Engineer: The target is a VRR-NUC domain-containing protein from Rhodanobacter, and the site mixes nonpolar helical surface with charged and polar side chains. How does a nanobody cover the first while accommodating the rest?

The target sequence: MDVATYRALVAGASGGGLASAVVPKPHRRGEPEYHEPVRFFPLVACLAEIHPSSAEELEDVWSTSSGGRRDRATAGKLKAAGQKRGVPDIEALIPIAGQHGLVIELKPIDSGRASKEQSARLVRLRRRGYRAELCHGGVAAGQVLCDYLRLPWPPDAVARVEAYLALQHLQRRLRRQANRRDSKCQTPISLRTASP

The starting nanobody: QVQLQESGGGLVQAGGSLRLSCAVSGSISSYSLYGWYRQAPGKQREFVASIFGPLPTDYRDSVKGRFTISRDNAKNTVYLQMNSLKPEDTAVYYCNALYLLSTSSGEVEEYWGQGTQVTVSS

Co-folded model of the target and the binder:
């Protein structure tokens, strides 16, 4: 967010006293970004806040891949180190009710089905006593995780993740002021003193 | 109404340490993001550190490993521990809070403290 945009938000669309401003939701453009796979681990963090007695178990939920784009040389080194195709994206090696753990193959909302290798791996892991699921988006994966751990799905879970991400996006804009062009912010923003 | 009150600034020699405090009073939202910013004379205000619920803390690159942001929920206070201070850290430090009032509307309130001077001498 540039300085002019920041000041407009702080001045408030309502003319508000305490710098009350309406920040456009980054998700209002018809894209439910909070459903994408990247939302899963922020959601797990929120679940640990909501279910503090399960926070230790929620720490044992992790990603199986390093993530990110790989060039050919990096991919070759990972294969030599034992990386395999079709490994589910998420693991929780937490035994519950006779199952040995939970694994999740995580796909974007708009992607196709699991590959034949991914599907075969899920079937094989189920046969070996794991709960193995294919989930589209981080919210579906979070719901499966809560079901597996026997945790109630919090009715505000999605809204909570959306709130955290929206505030992070706004703050990221504020941080870009530090690398800004020559347009001046001559004084600290006085809106911090908006007591009646 | 929310008020932010910084304290803990002062004069310190290079290599020294200071701990800034930001006392938060008033009606506090469950969805709040706190941050520290700083502004040296004639310079643009810049981000220093942030803390937000269960999400990882974040830092300006030039202060990583030297500064630590933390929160004491019982005292409603946000801290900035500043170690290995350098003359370029000299600035007025401001506490900032962003509060999300409604998840449905996306309405945000923003609060700033009055600032506290940090001066690092060589």
């Amino acid at each position: 967010m540039d300085v002019a945009t920041y000041r407009a938000l702080v001045a408030g669309a309502s003319g508000g006293g305490l710098a009350s401003a309406v920040v456009p939701k980054p998700h209002r453009r018809g894209e439910p970004e909070y459903h994408e796979p990247v939302r899963f681990f922020p959601l797990v963090a929120c679940l640990a806040e909501i279910h503090p007695s399960s926070a230790e178990e929620l720490e044992d939920v992790w990603s199986t891949s390093s993530g990110g784009r790989r060039d050919r040389a990096t991919a070759g080194k990972l294969k030599a180190a034992g990386q395999k195709r079709g490994v589910p994206d998420i693991e929780a090696l937490i035994p519950i009710a006779g199952q040995h753990g939970l694994v999740i193959e995580l796909k974007p909302i708009d992607s196709g089905r699991a590959s034949k290798e991914q599907s075969a791996r899920l079937v094989r892991l189920r046969r070996r006593g794991y709960r193995a699921e294919l989930c589209h988006g981080g919210v579906a994966a979070g719901q499966v995780l809560c079901d597996y751990l026997r945790l109630p799905w919090p009715p505000d879970a999605v809204a909570r993740v959306e709130a955290y991400l929206a505030l992070q996006h706004l703050q990221r804009r504020l941080r870009r002021q530090a690398n800004r062009r020559d347009s001046k912010c001559q004084t600290p923003i006085s809106l911090r003193t908006a007591s009646p | 109404q929310v008020q932010l009150q910084e304290s803990g600034g002062g004069l310190v020699q290079a290599g020294g340490s200071l701990r800034l405090s930001c006392a938060v009073s008033g009606s506090i939202s469950s969805y709040s993001l706190y941050g520290w910013y700083r502004q040296a004379p004639g310079k643009q205000r810049e981000f220093v550190a942030s803390i937000f619920g269960p999400l990882p803390t974040d830092y300006r690159d030039s202060v990583k490993g030297r500064f630590t942001i933390s929160r004491d929920n019982a005292k409603n206070t946000v801290y900035l521990q500043m170690n290995s201070l350098k003359p370029e850290d000299t600035a007025v430090y401001y506490c900032n809070a962003l509060y999300l009032l409604s998840t449905s509307s996306g309405e945000v309130e923003e609060y700033w403290g009055q600032g506290t001077q940090v001066t690092v001498s060589s």

Analyst: Every structure and outcome here is a prediction, untested by experiment. Numbering runs sequentially along each chain, not by an antibody scheme. Initially, binder L33, F52, L98 and L100 cover a target helix from A163 to L174. Binder S50 hydrogen-bonds to target Q171, and binder D58 forms a salt bridge with target R175. Each mutant is compared with the template, the best design so far.

Engineer: What does Y31F+L33R do in CDR1?

Analyst: The predicted effect is negative. Binder Y31 rests against target R160 and A163, and binder L33 against target L167 and Q171, but the mutant has no reliable placement. A charge beside L167 may be costly, though neither edit is isolated.

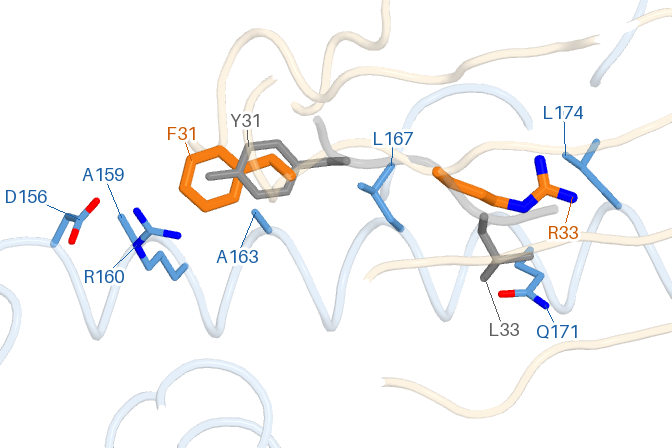
Y31F+L33R, with old side chains gray, new ones orange, and target residues, including R160, A163, L167 and Q171, blue. The close-ups each come from a single predicted structure, whose polar contacts are dashed; the text follows the consensus of the predictions, so the two can differ.

Engineer: And S105N+G106S in CDR3?

Analyst: The predicted effect is neutral. The binder shifts, trading faint contacts with target K25 and V23 for equally faint ones with P24 and L191.

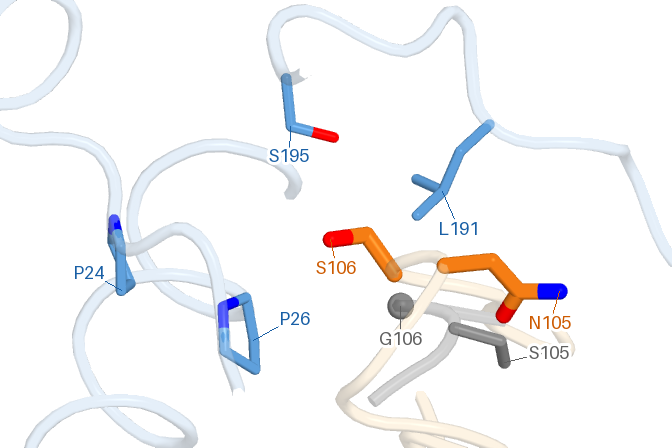
S105N+G106S near target P24 and L191, with the old binder overlaid on the new pose.

Engineer: What about T103N in the same loop?

Analyst: Its predicted effect is neutral too. Threonine and asparagine both merely graze target A159 and A163.

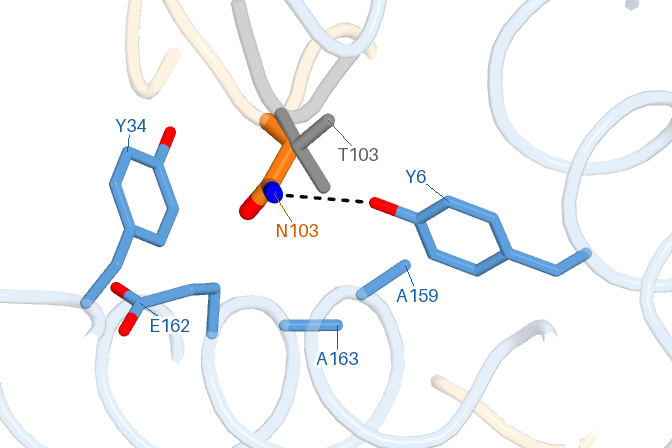
T103N with target A159, E162 and A163.

Engineer: How does Y34H+L55E fare, spanning CDR1 and CDR2?

Analyst: It comes out neutral in the prediction. Binder position 34 still skims target Q171, while E55 gives up leucine's contact with target Y164. As the binder moves, its Y37 and T57 reach target R175 and Y164, perhaps offsetting that and further losses at target L167 and A45.

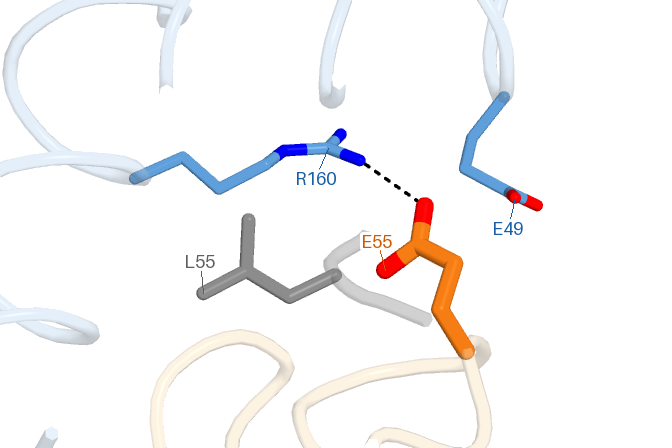
L55E with target E49 and R160.

Engineer: And Y34D alone?

Analyst: Again the predicted effect is neutral. The light touch on target Q171 disappears, and binder Q44 gains a hydrogen bond to the backbone of target N179. The tyrosine appears to contribute little.

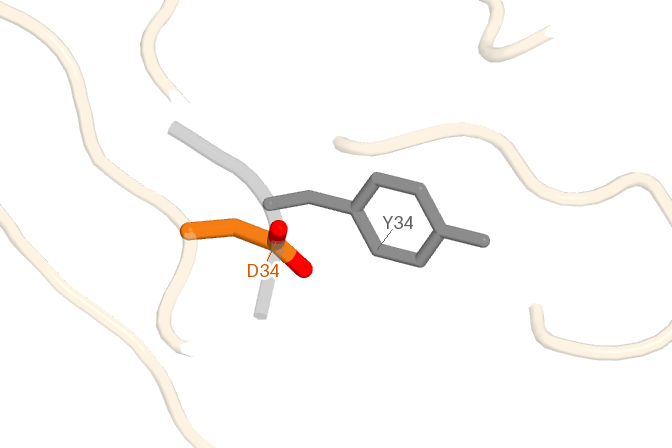
Y34D, with no target residue close enough to draw.

Engineer: What does E107F do in CDR3?

Analyst: The prediction is neutral. The glutamate has no stable partner, and the ring only brushes target A21, probably burying little surface.

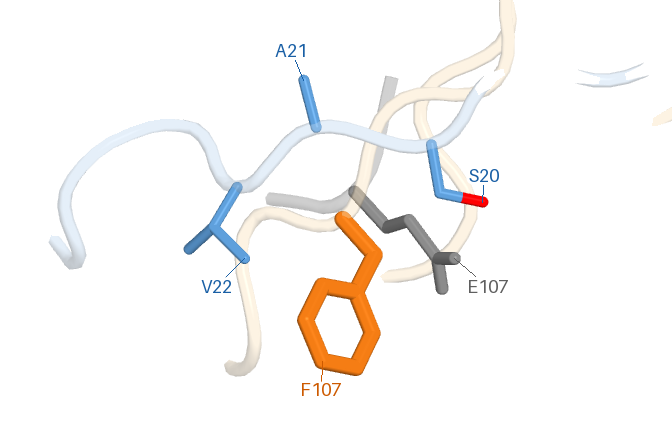
E107F with target S20, A21 and V22.

Engineer: How about T103L?

Analyst: This edit also has a neutral predicted effect. Leucine remains at the fringe of target A159 and A163. The binder's S30 backbone gains a hydrogen bond to target Y164, and its F52 meets target Q168, without evident benefit.

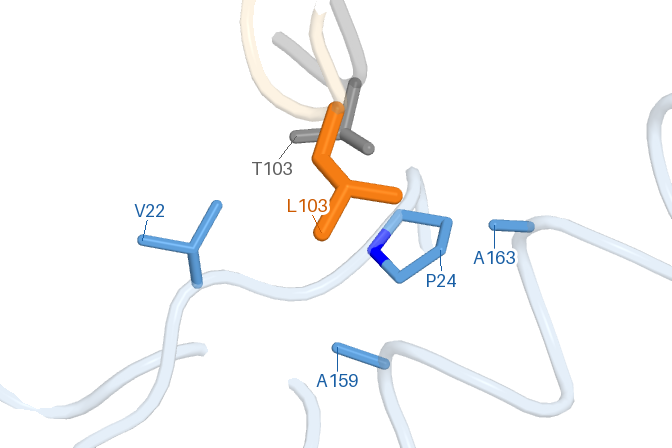
T103L with target V22, P24, A159 and A163.

Engineer: What happens with L33R+Y111W?

Analyst: The predicted effect is negative. Binder Y111, in CDR3, has no lasting contact to lose, and the mutant cannot be placed with confidence. Both mutants carrying R33 behave this way, which suggests that arginine suits the surface around target L167 poorly.

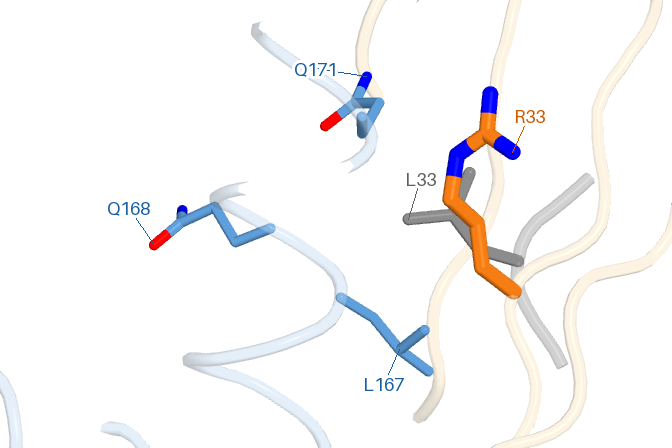
L33R with target L167, Q168 and Q171.

Engineer: And V108F in CDR3?

Analyst: The predicted effect is positive, and this mutant becomes the template. Valine lies against target V23, L167 and L170; phenylalanine lies against A21, V23 and L170. The larger ring may fill this nonpolar patch better. The binder also resettles, bringing its F52 to target Q168 and its T103 to target A163.

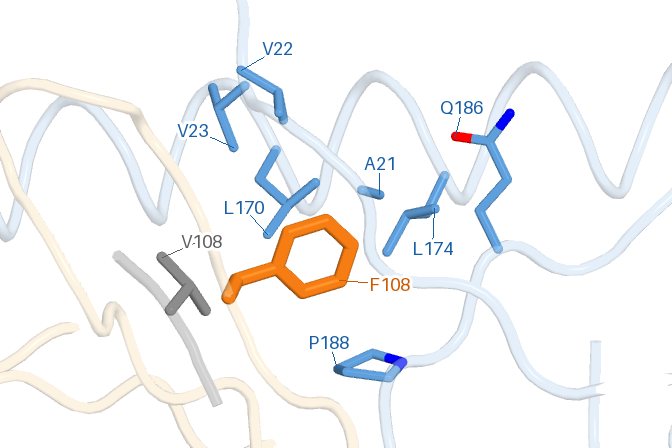
V108F with target A21, V23 and L170.

Engineer: What does L33M+P56L do?

Analyst: It has a positive predicted effect, so both edits join the template. Binder M33 keeps target L167 and Q171 and adds Y164 and Q168. In CDR2, L56 reaches target A45 and Y164, where proline has no stable contact. Flexible methionine may follow the helix while leucine covers more nonpolar surface, but their contributions cannot be separated. Neighboring contacts also rearrange, with binder P54 leaving target A45 and C46.

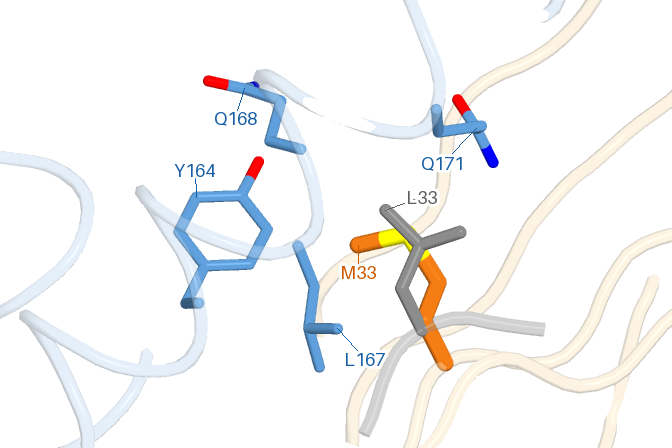
L33M with target Y164, L167, Q168 and Q171.

Engineer: And Y111N?

Analyst: Neutral is the prediction here. Neither side chain engages the target consistently, and binder L55 slips off target E49 at no apparent cost.

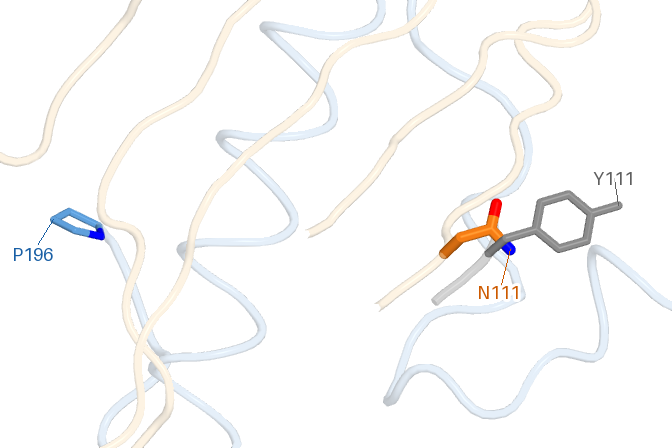
Y111N with target P196.

Engineer: How does M33I+S105T compare?

Analyst: Its predicted effect is negative. Binder I33 retains target L167 but loses Y164, Q168 and Q171, while binder position 105 grazes target V22 either way. Isoleucine, shorter and branched near the backbone, probably lacks methionine's reach, although the pairing leaves that unproven.

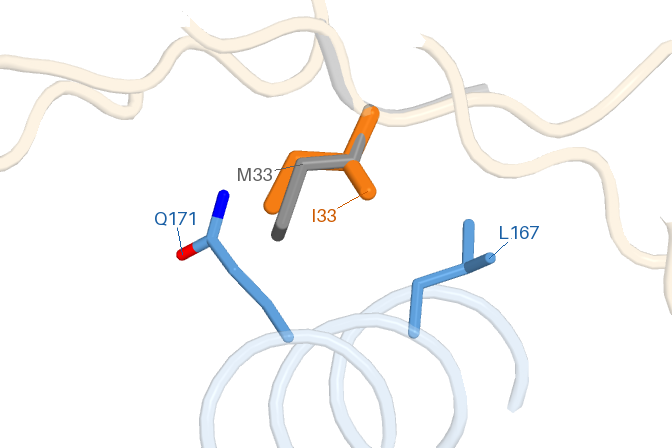
M33I with target L167 and Q171.

Engineer: What about P54S+L55Q in CDR2?

Analyst: The predicted effect is neutral. Packing against target A48 and E49 gives way to hydrogen bonds with E49, from both new residues' backbones and the serine side chain. The exchange may be roughly even, since polar groups must shed water to pair.

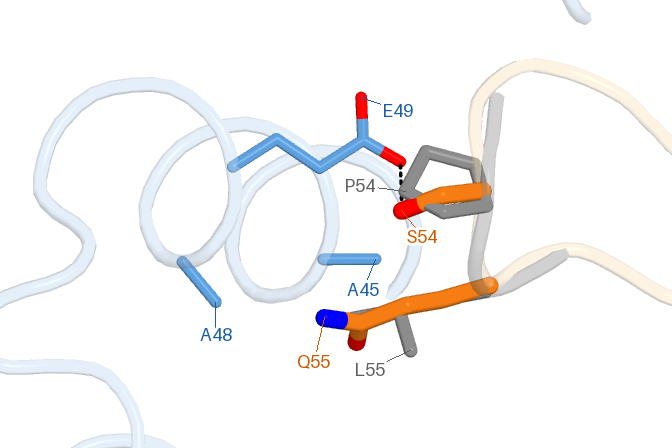
P54S+L55Q with target A45, A48 and E49.

Engineer: And P54R?

Analyst: Here the predicted effect is positive, and R54 enters the template. Like proline, it leans on target E49, but it adds a backbone hydrogen bond to that residue. Serine makes that bond too, so arginine's length or complementary charge may matter, though no salt bridge is modelled.

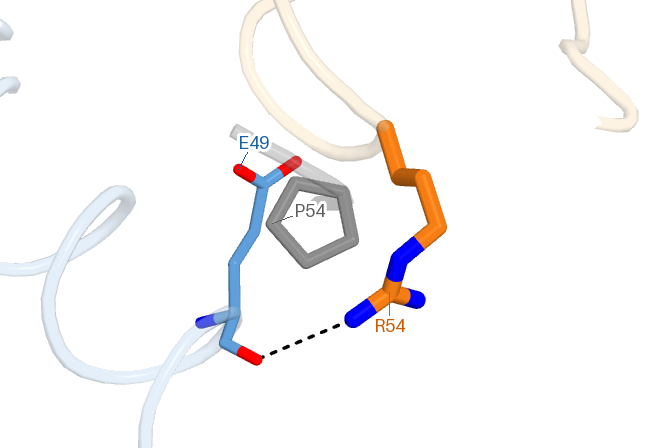
P54R with target E49.

Engineer: What comes of S32N+L55K?

Analyst: A negative effect is predicted. Binder position 32, in CDR1, skims target L167 before and after. Binder L55 covers target A45, A48 and E49, whereas lysine only brushes E49. That lost packing may matter in this template, but mutants with E55 or Q55 are neutral in earlier ones, so the cause is uncertain.

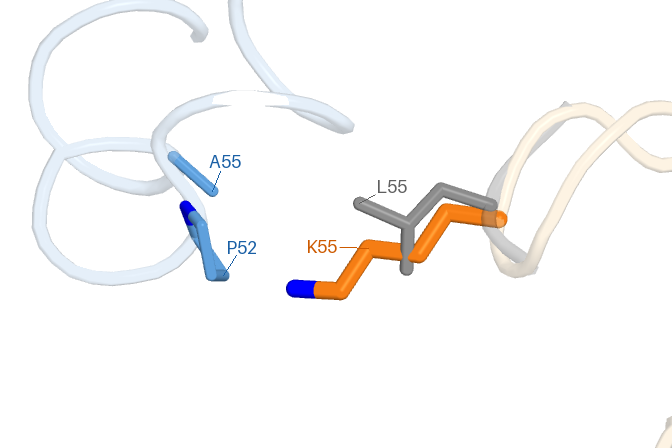
L55K with target P52 and A55.

Engineer: And D58E+Y99V, in CDR2 and CDR3?

Analyst: Together their predicted effect is neutral. Binder E58 keeps the salt bridge to target R175 and adds one to R172, while V99 loses tyrosine's faint contact with target L167. Binder L55 also leaves target E49. An extra charge pair need not improve an interface.

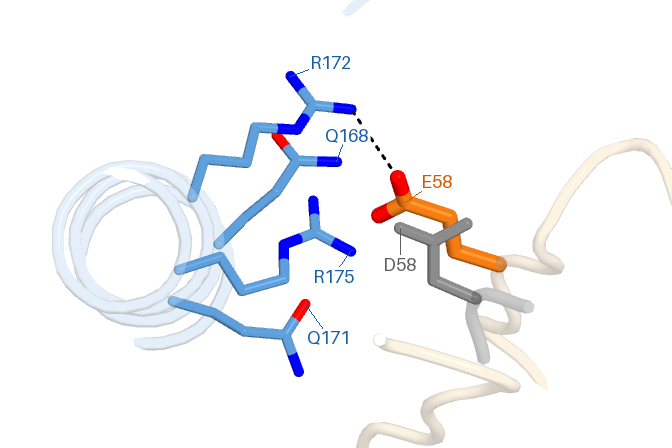
D58E with target R172 and R175.

Engineer: What does T103W+F108Y do?

Analyst: The predicted effect is negative. Binder W103 meets target E162, where threonine has no steady partner, and Y108 stays against target L170. Binder Y31 loses target A159. Tryptophan's bulk or tyrosine's hydroxyl could be responsible; the contacts do not settle it.

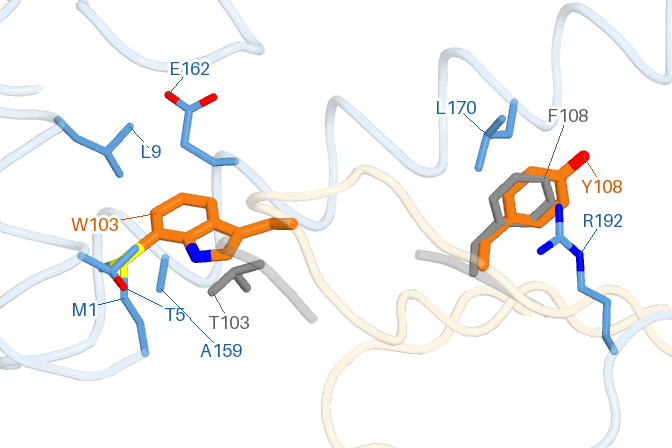
T103W+F108Y with target A159, E162 and L170.

Engineer: And F52D+S102V, in CDR2 and CDR3?

Analyst: The predicted effect is strongly negative. Binder F52 spans target R160, A163, Y164 and L167, binder S102 has no stable contact, and the mutant yields no trustworthy arrangement. Replacing a central ring with a small charged group is the likelier cause, though it is not isolated.

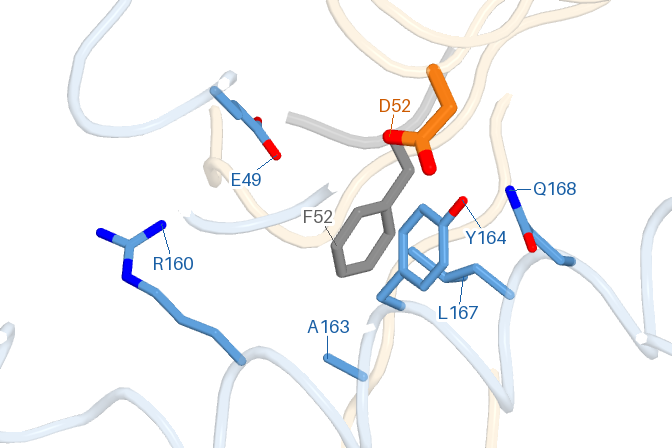
F52D with target R160, A163, Y164 and L167.

Engineer: Which design is best overall?

Analyst: The template carrying L33M+P54R+P56L+V108F. Relative to the start, the predicted effect is large and positive, and the interface is modelled with confidence.

Its sequence: QVQLQESGGGLVQAGGSLRLSCAVSGSISSYSMYGWYRQAPGKQREFVASIFGRLLTDYRDSVKGRFTISRDNAKNTVYLQMNSLKPEDTAVYYCNALYLLSTSSGEFEEYWGQGTQVTVSS

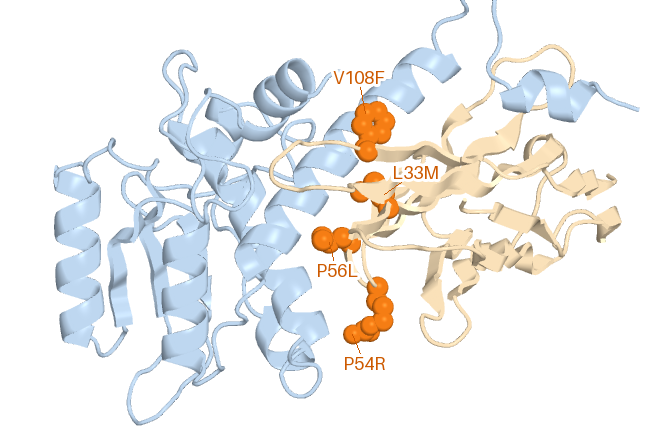
The whole final complex, with the target pale blue, the binder pale orange and side chains that differ from the start as orange spheres.

Engineer: So what does this target want from a binder?

Analyst: The predictions favor broad nonpolar coverage of the target helix from A159 to L174. On the binder, that means aromatic Y31 and F52, a long, flexible M33, leucines at 98 and 100, and phenylalanine at 108 against target L170. At the target's neighboring helix, they favor binder L55 and L56 around target A45, with binder R54 beside target E49. Polar anchors persist from start to finish: binder S50 with target Q171, and an acidic side chain at binder 58 with target R175.

The predictions disfavor mutants with arginine or isoleucine at binder 33, aspartate at 52, lysine at 55, or W103 together with Y108, though all of that evidence comes from paired edits. Changes at loosely engaged binder positions such as 34, 105 to 107 and 111 bring no predicted gain. The favored designs keep the nonpolar center intact and extend close contact around it.